# Nanobody variants against a putative GTP cyclohydrolase 1 type 2

The target is a bacterial putative GTP cyclohydrolase 1 type 2.

Target sequence: MYKLVFFVPESHKELVKEAIFNAGAGQFDGYEFCSWETLGTGQFRPLSGSQPFIGESGKIEQVNEYRVETICTNDTIKAAVSALKLAHPYEEPAYQYWLVNQEDF

Starting nanobody, numbered sequentially along the chain: QLQLVESGGGLVQAGGSMRLSCAASGSIIDDFDGWHRQAPGKQRELVAAIYDDRPTDDDSVKGRFTISRDNTKNTVYLQMNSLKVEDTAVYYCARVNPNYHGRVYWGQGTQVTVSS

Backbone model:
């Protein structure tokens, strides 16, 4: 099982969530559309030659955005990431996924 | 190589209907298909997407626009009803294939203009 985490502005949060859930993310034990999210401050500085969605080269930018997390199976992670890329407003969305255990020791 | 070609755009009066088509060259199965739009002075954003038979719609078009796919023609459609002036934009079809590292392929765009 994978934990999938991504970062998204409020304006696109629900659209991106629906897209990845329709691709099979967030399904667990008789529930679907399962996620958790928190509002935070994202920070970055674009380098020369980048094509930033916001900000300008060489300047530190801070933006309010949501950290959204959900779960995926091995069978759904590729589809979920593809849905994320299709729906996300950034051409290079920030996301990570990693294997997690659900069992107690 | 995948190529996407949009058609069906043009001028329409508010309250009218229009159907956009996106023909794809090449065989792509299990792809995400989407329609994006870019209004003047705004960024390109997803309007509707379809994975398998499951559509996702932006709230601004929910109930008015319907995305569908005909796999026998390798074509994706956007049926647009109850058009508003705010729907005026360049509409792009897009496709992503999970088996090619999730790369998004774009068409050239088709203009939709809704007059009052």
């Amino acid at each position: 099982m994978y934990k999938l985490v991504f970062f998204v502005p409020e304006s696109h949060k629900e659209l991106v969530k629906e897209a990845i859930f329709n691709a099979g993310a967030g399904q667990f034990d008789g529930y679907e559309f399962c996620s958790w999210e928190t509002l935070g401050t994202g920070q970055f500085r674009p380098l020369s030659g980048s094509q930033p969605f916001i900000g300008e080269s060489g300047k530190i930018e801070q933006v309010n955005e949501y950290r959204v997390e959900t779960i995926c199976t091995n069978d759904t992670i590729k589809a979920a990431v593809s849905a994320l890329k299709l729906a996300h407003p950034y051409e290079e969305p920030a996301y990570q996924y990693w294997l997690v255990n659900q069992e107690d020791f | 190589q995948l190529q996407l070609v949009e058609s069906g755009g043009g001028l329409v009066q508010a309250g009218g209907s229009m159907r956009l088509s996106c023909a794809a060259s090449g065989s792509i199965i299990d792809d995400f298909d989407g329609w994006h739009r870019q209004a003047p002075g705004k960024q390109r954003e997803l309007v509707a997407a379809i994975y398998d038979d499951r559509p996702t719609d932006d709230d601004s078009v929910k109930g008015r626009f319907t995305i569908s796919r005909d796999n026998t023609k390798n074509t994706v459609y956007l049926q647009m009803n109850s058009l508003k002036v705010e729907d005026t934009a360049v509409y792009y079809c897009a496709r992503v294939n999970p088996n090619y590292h999730g790369r998004v392929y774009w068409g050239q765009g088709t203009q939709v203009t809704v007059s009052s």

Every structure and binding outcome described here is computed, and none comes from measurement.

## CDR1 and CDR2 near target L86, N22 and L15

The first mutant carries D33L in CDR1 of the binder, where the aspartate only grazes target L86. Following D33L, the target is predicted to be bound better than by the starting nanobody. The leucine makes equally slight contact with target L86, and a hydrogen bond from the backbone of binder H101 to target K85 disappears, so the contacts do not explain the gain. Removing a charge from beside a hydrophobic target residue may contribute. This mutant becomes the parent sequence, the best design so far, on which further mutations are made and against which they are judged.

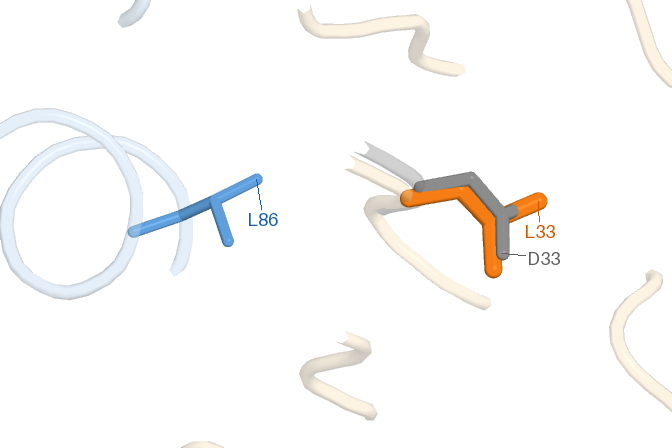
Binder mutation D33L beside target L86, with the old side chain in gray, the new one in orange and the target in blue. Throughout, dashed lines are the polar contacts of just the one model drawn; the text goes by what most predictions agree on, which may be fewer bonds.

P55Y replaces a CDR2 proline whose backbone forms a hydrogen bond with target N22. After this mutation, the binder is expected to show about the same affinity as the parent sequence. Tyrosine keeps the bond, probably because a main-chain interaction depends little on the attached side chain. The mutation is not carried forward.

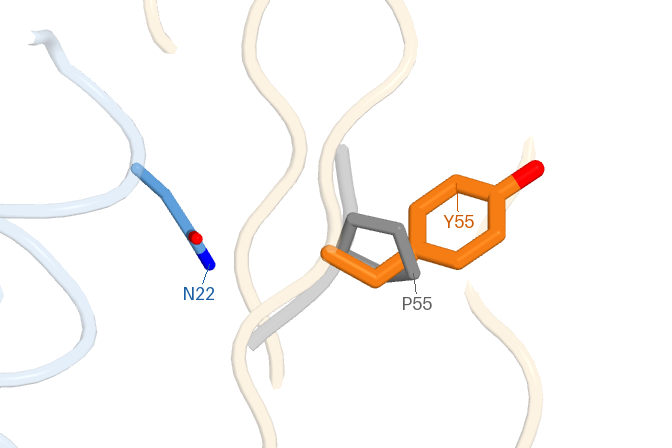
Binder mutation P55Y with target N22.

F32L/G34N alters CDR1, where binder F32 rests against target A23, A79, S82 and A83, and binder G34 lies just within reach of target L86. Carrying both mutations, the binder is severely impaired in predicted binding relative to the parent sequence, which is retained. The mutant cannot be placed reliably on the target, so its contacts are unknown. Asparagine may need room that only glycine leaves free, or leucine may fit the alanine-rich surface poorly, but the two effects cannot be separated.

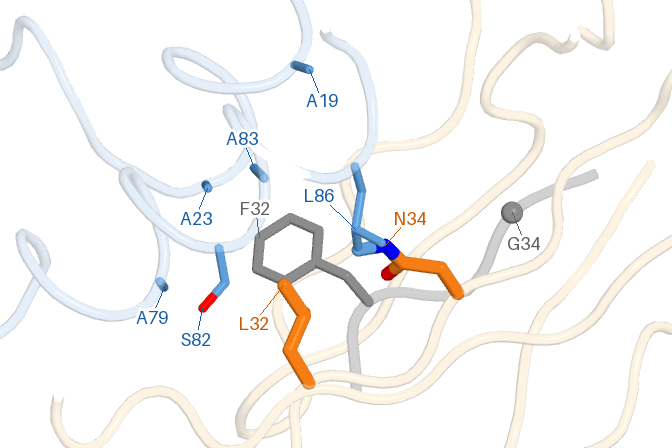
Binder mutations F32L/G34N with target A19, A23, A79, S82, A83 and L86.

D57Y/H101D changes a CDR2 aspartate that brushes target L15 and a CDR3 histidine in marginal contact with target K85. For this binder, the pair is predicted to help binding. Binder Y57 lightly touches target L15 and E18, while binder D101 has no persistent partner on the target. Such sparse contacts leave the gain unexplained. Removing a negative charge near target E18 or adding one near target K85 could be favorable, but neither mutation can be credited alone. Both enter the parent sequence alongside D33L.

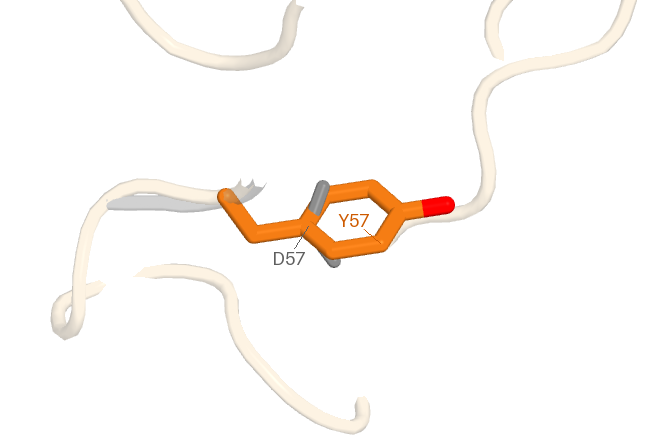
Binder mutation D57Y, with no target residue near enough to be drawn.

P55M/Y57N replaces the binder proline whose backbone bonds to target N22 and the tyrosine at the fringe of target L15 and E18. Following these mutations, the target is expected to be bound about as well as by the parent sequence. Methionine preserves the backbone bond, and asparagine makes the same light contacts as tyrosine. The aromatic ring at binder position 57 therefore seems dispensable, at least in this combination. The parent sequence stays as it is.

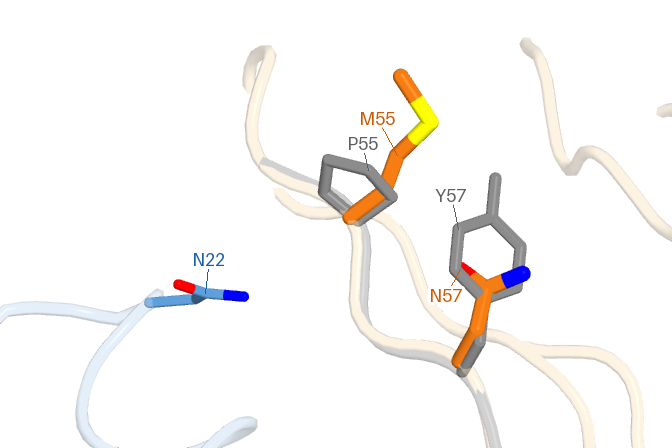
Binder mutations P55M/Y57N with target N22.

## CDR3 and CDR1 along the target helix from K78 to L86

P98E places an acidic residue in CDR3, where proline lies against target K78, A79 and S82. After P98E, the binder shows approximate parity in computed affinity with the parent sequence. The glutamate contacts target K78 and V81, forms a salt bridge with target K85 and bonds through its backbone to target S82. Binder N99 also gains a hydrogen bond to target K78, while binder F32 loses contact with target A79. The new polar interactions may only repay the cost of shedding water and giving up the rigidity of proline. P98E is not adopted.

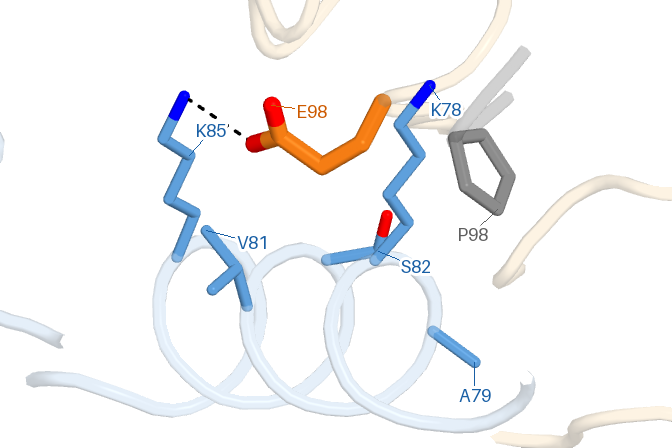
Binder mutation P98E with target K78, A79, V81, S82 and K85.

F32V shortens a CDR1 side chain that, in the parent sequence, spans target A23, A79, S82, A83 and L86. Carrying F32V, the binder is improved in predicted binding. Valine remains against target S82, A83 and L86 and no longer reaches target A23 or A79. A compact, β-branched side chain may sit more comfortably on this helix than a bulky ring, even though it covers less of the surface. F32V joins D33L, D57Y and H101D in the parent sequence.

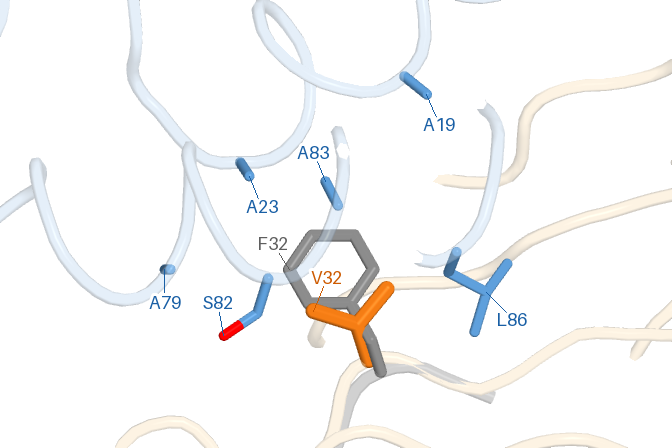
Binder mutation F32V with target A19, A23, A79, S82, A83 and L86.

L33I moves the branch point of the neighboring binder side chain, which skims target L86. In the model, this mutation is essentially binding-neutral. Isoleucine touches target L86 just as lightly, suggesting that the position is too loosely engaged to distinguish between the isomers. Leucine is retained.

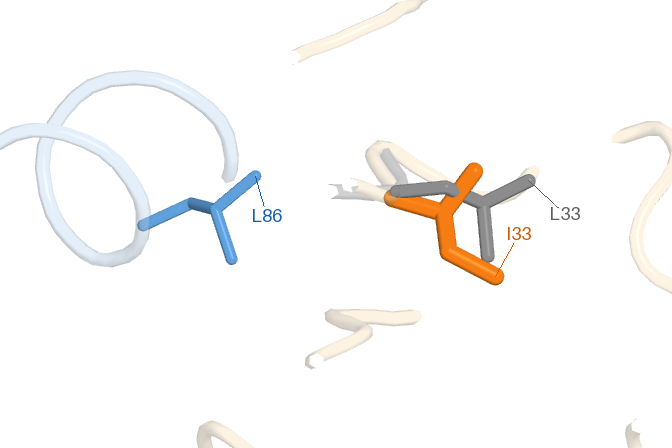
Binder mutation L33I beside target L86.

G102A adds a methyl group to a CDR3 glycine whose backbone is hydrogen-bonded to target K85 in the parent sequence. Following G102A, the target is predicted to be bound about as well as before. The backbone bond persists, although binder P98 loses contact with target A79. The loop apparently accommodates a small side chain here without profiting from it, and the parent sequence keeps glycine.

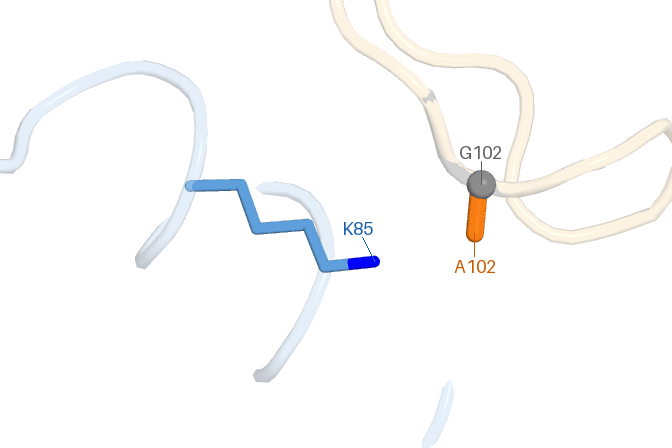
Binder mutation G102A with target K85.

## CDR2 along the target helix from L15 to N22

P55A/Y100D replaces the CDR2 proline bonded through its main chain to target N22, together with a CDR3 tyrosine that has no lasting target contact. After these mutations, the binder is expected to roughly match the parent sequence in affinity. Binder A55 keeps the backbone bond, and binder D100 is likewise without a steady partner. Elsewhere, binder E45 gains a hydrogen bond to target H12. Binder R54 gains a salt bridge with target E32 and shifts its hydrogen bond from the backbone of target N22 to the side chain. These polar contacts may add little because water competes for the same groups. Neither mutation is kept.

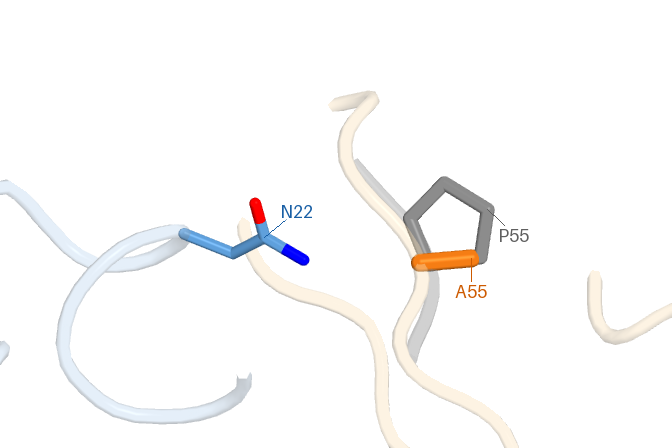
Binder mutation P55A with target N22.

T56H enlarges a CDR2 residue that nestles against target E18 and A19 and forms a hydrogen bond with target N22. Carrying T56H, the binder is impaired in modelled binding relative to the parent sequence. Histidine touches the same residues and also bonds to target N22, so a change of partners does not account for the loss. Its ring may fit this close approach to the helix less well than the small threonine, which is retained.

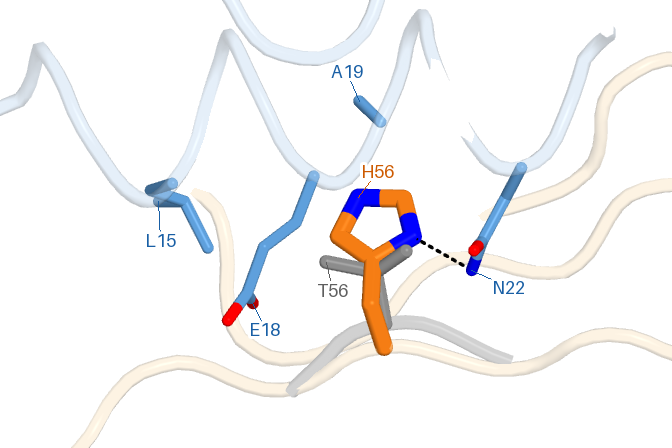
Binder mutation T56H with target L15, E18, A19 and N22.

Y57I/D58R changes adjacent CDR2 residues, each in glancing contact with target L15. For this binder, the combination is predicted to be about neutral for binding. Binder I57 remains peripheral, whereas binder R58 lies against target L15 and forms a hydrogen bond with target H12. Binder T56 trades contact with target A19 for target L15, and the binder's framework residue H36 loses its packing against target L86. The gains around the arginine may be offset by these shifts, and the parent sequence is unchanged.

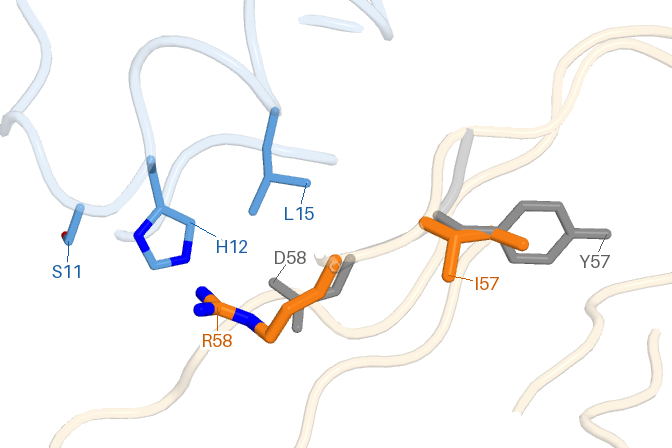
Binder mutations Y57I/D58R with target S11, H12 and L15.

## CDR3 around target S82 and K85

P98W introduces a large aromatic side chain where the binder's proline meets target K78, A79 and S82. Following P98W, the target is expected to be bound about as well as by the parent sequence. Tryptophan keeps the contact with target K78 and reaches target V81, but gives up target A79 and S82. Binder K62 also forms a salt bridge with target E18. The added bulk seems to relocate the contact without improving it, and P98W is set aside.

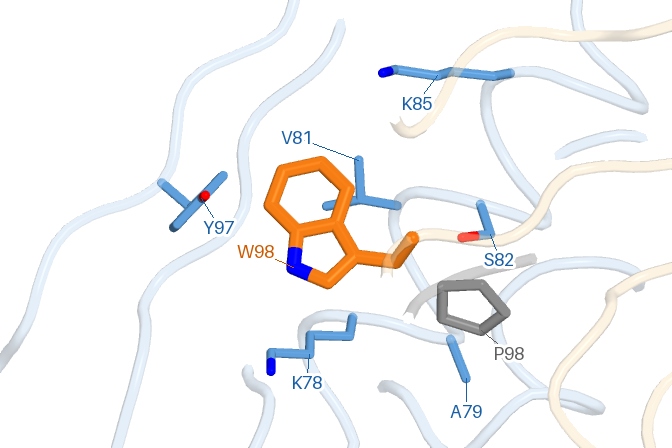
Binder mutation P98W with target K78, A79, V81, S82, K85 and Y97.

V104I lengthens a CDR3 valine that leans on target K85. After V104I, the binder's computed affinity is on a par with that of the parent sequence. Isoleucine makes the same contact, presumably because either residue can cover the aliphatic part of the lysine. Valine is retained.

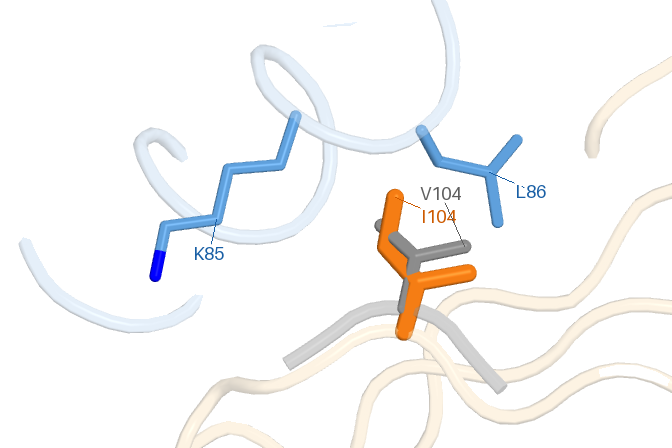
Binder mutation V104I with target K85 and L86.

V96Y replaces another CDR3 valine, this one seated against target S82 and L86. Carrying V96Y, the binder is predicted to bind more weakly than the parent sequence. Tyrosine contacts target S82 and K85 but no longer packs against target L86. Binder P98 also loses target K78 and A79, although binder K62 gains a salt bridge with target E18. The ring is probably too large for the space that valine fills and displaces the adjoining loop. The mutation is not carried forward.

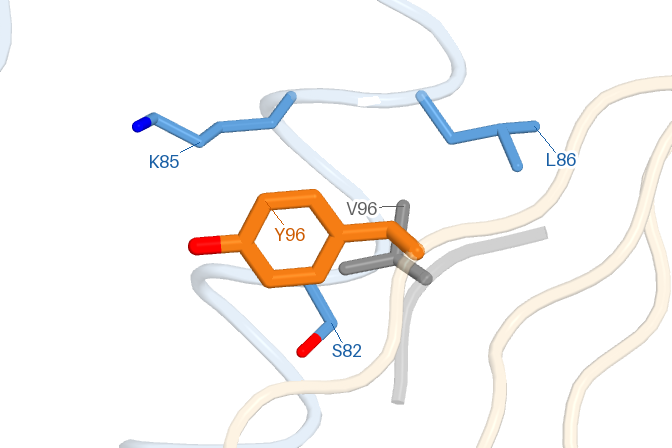
Binder mutation V96Y with target S82, K85 and L86.

P98D puts a short acidic side chain in place of the binder proline adjoining target K78, A79 and S82. In the model, P98D neither helps nor hinders binding appreciably. Like glutamate, aspartate contacts target K78 and V81, bonds through its backbone to target S82 and pairs with the charge of target K85. In addition, binder N99 touches target K78, and binder K62 forms a salt bridge with target E18. The tolerance of both acids and tryptophan suggests an accessible site where different contacts substitute for one another. Proline stays in the parent sequence.

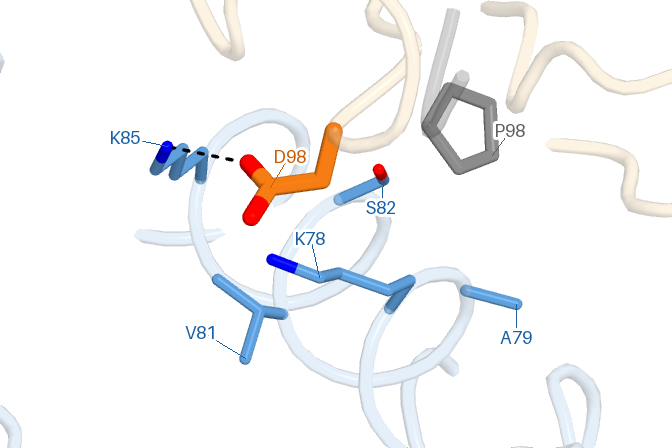
Binder mutation P98D with target K78, A79, V81, S82 and K85.

## Loop contacts at target L15, N22 and K85

D58S removes a negative charge from a CDR2 position that scarcely reaches target L15. Following D58S, the target is predicted to be bound about as well as by the parent sequence. Serine makes the same faint contact, which suggests that the charge matters little here, in keeping with the neutral result for Y57I/D58R. Aspartate is retained.

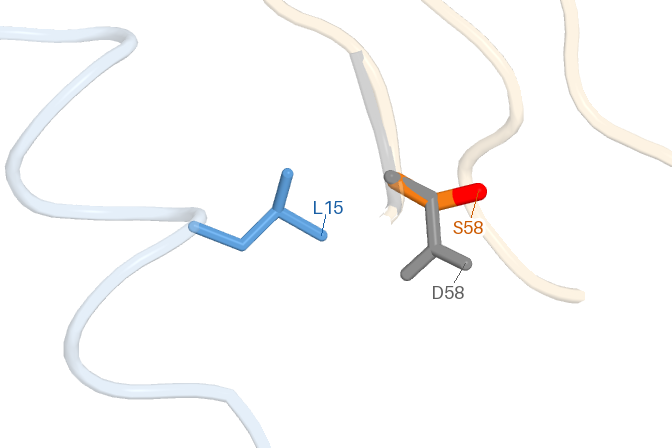
Binder mutation D58S beside target L15.

T56H/G102D alters the binder threonine that contacts target E18 and A19 and bonds to target N22, along with the glycine whose backbone bonds to target K85. After these mutations, the binder shows a large loss in predicted affinity relative to the parent sequence. Binder H56 still lies against target E18 and A19 but lacks the hydrogen bond to target N22. Binder D102 keeps the backbone bond and adds a salt bridge with target K85. Because the loss exceeds that of T56H alone, G102D appears to add a penalty in this background, perhaps by straining CDR3 or shifting the binder on the target. Its effect in isolation is unknown, and neither mutation is kept.

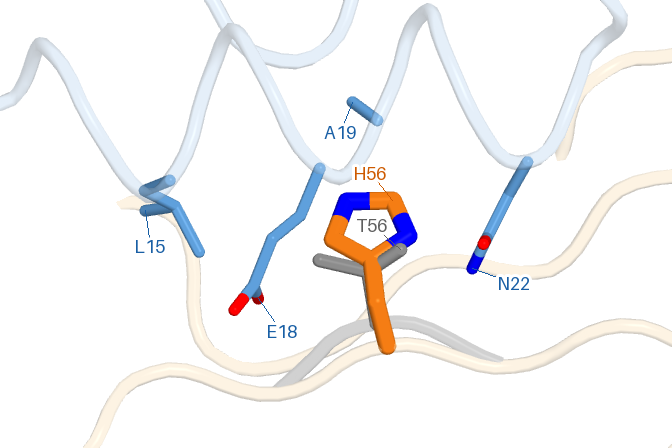
Binder mutation T56H with target L15, E18, A19 and N22.

## The whole interface

The best design in the series carries F32V/D33L/D57Y/H101D. It is predicted to bind far better than the starting nanobody, and its interface is modelled with confidence.

Final sequence: QLQLVESGGGLVQAGGSMRLSCAASGSIIDDVLGWHRQAPGKQRELVAAIYDDRPTYDDSVKGRFTISRDNTKNTVYLQMNSLKVEDTAVYYCARVNPNYDGRVYWGQGTQVTVSS

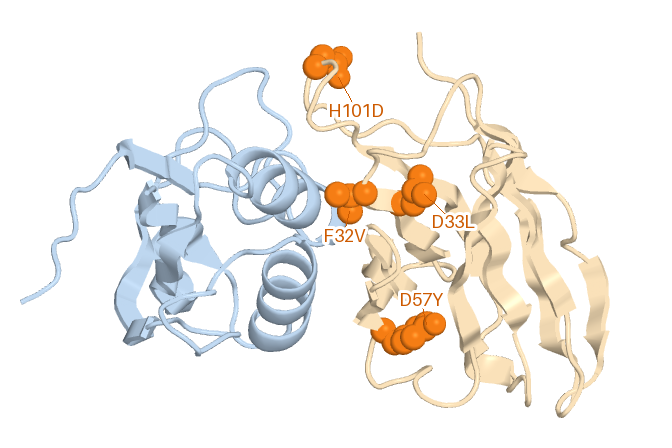
The whole final complex, with the target in pale blue, the binder in pale orange and the side chains that differ from the start as orange spheres.

The predictions favor compact hydrophobic side chains against the target helix bearing S82, A83, K85 and L86: valine at binder positions 32 and 96, and valine or isoleucine at 104. At binder position 33, leucine or isoleucine is preferred to aspartate. On the target helix bearing E18, A19 and N22, they favor a small hydrogen-bonding residue, threonine, at binder position 56. Backbone bonds from binder positions 55 and 102 to target N22 and K85, respectively, survive every substitution tried, and either glycine or alanine suits position 102.

Several unvaried residues also carry the modelled interface. In the framework, binder H36 packs against target L86 and bonds to its backbone, binder L46 contacts target L15 and A87, and binder Q43 meets target F53. In CDR2, binder Y51 covers target A23 and A79, and binder R54 bonds to the backbone of target N22.

Binder positions 55, 58 and 98 accept varied side chains, while D57Y/H101D is favored as a pair despite little direct contact. The predictions disfavor tyrosine at binder position 96, histidine at 56 (especially with aspartate at 102) and the F32L/G34N combination. Overall, they favor a close fit of modest side chains over added bulk or extra salt bridges.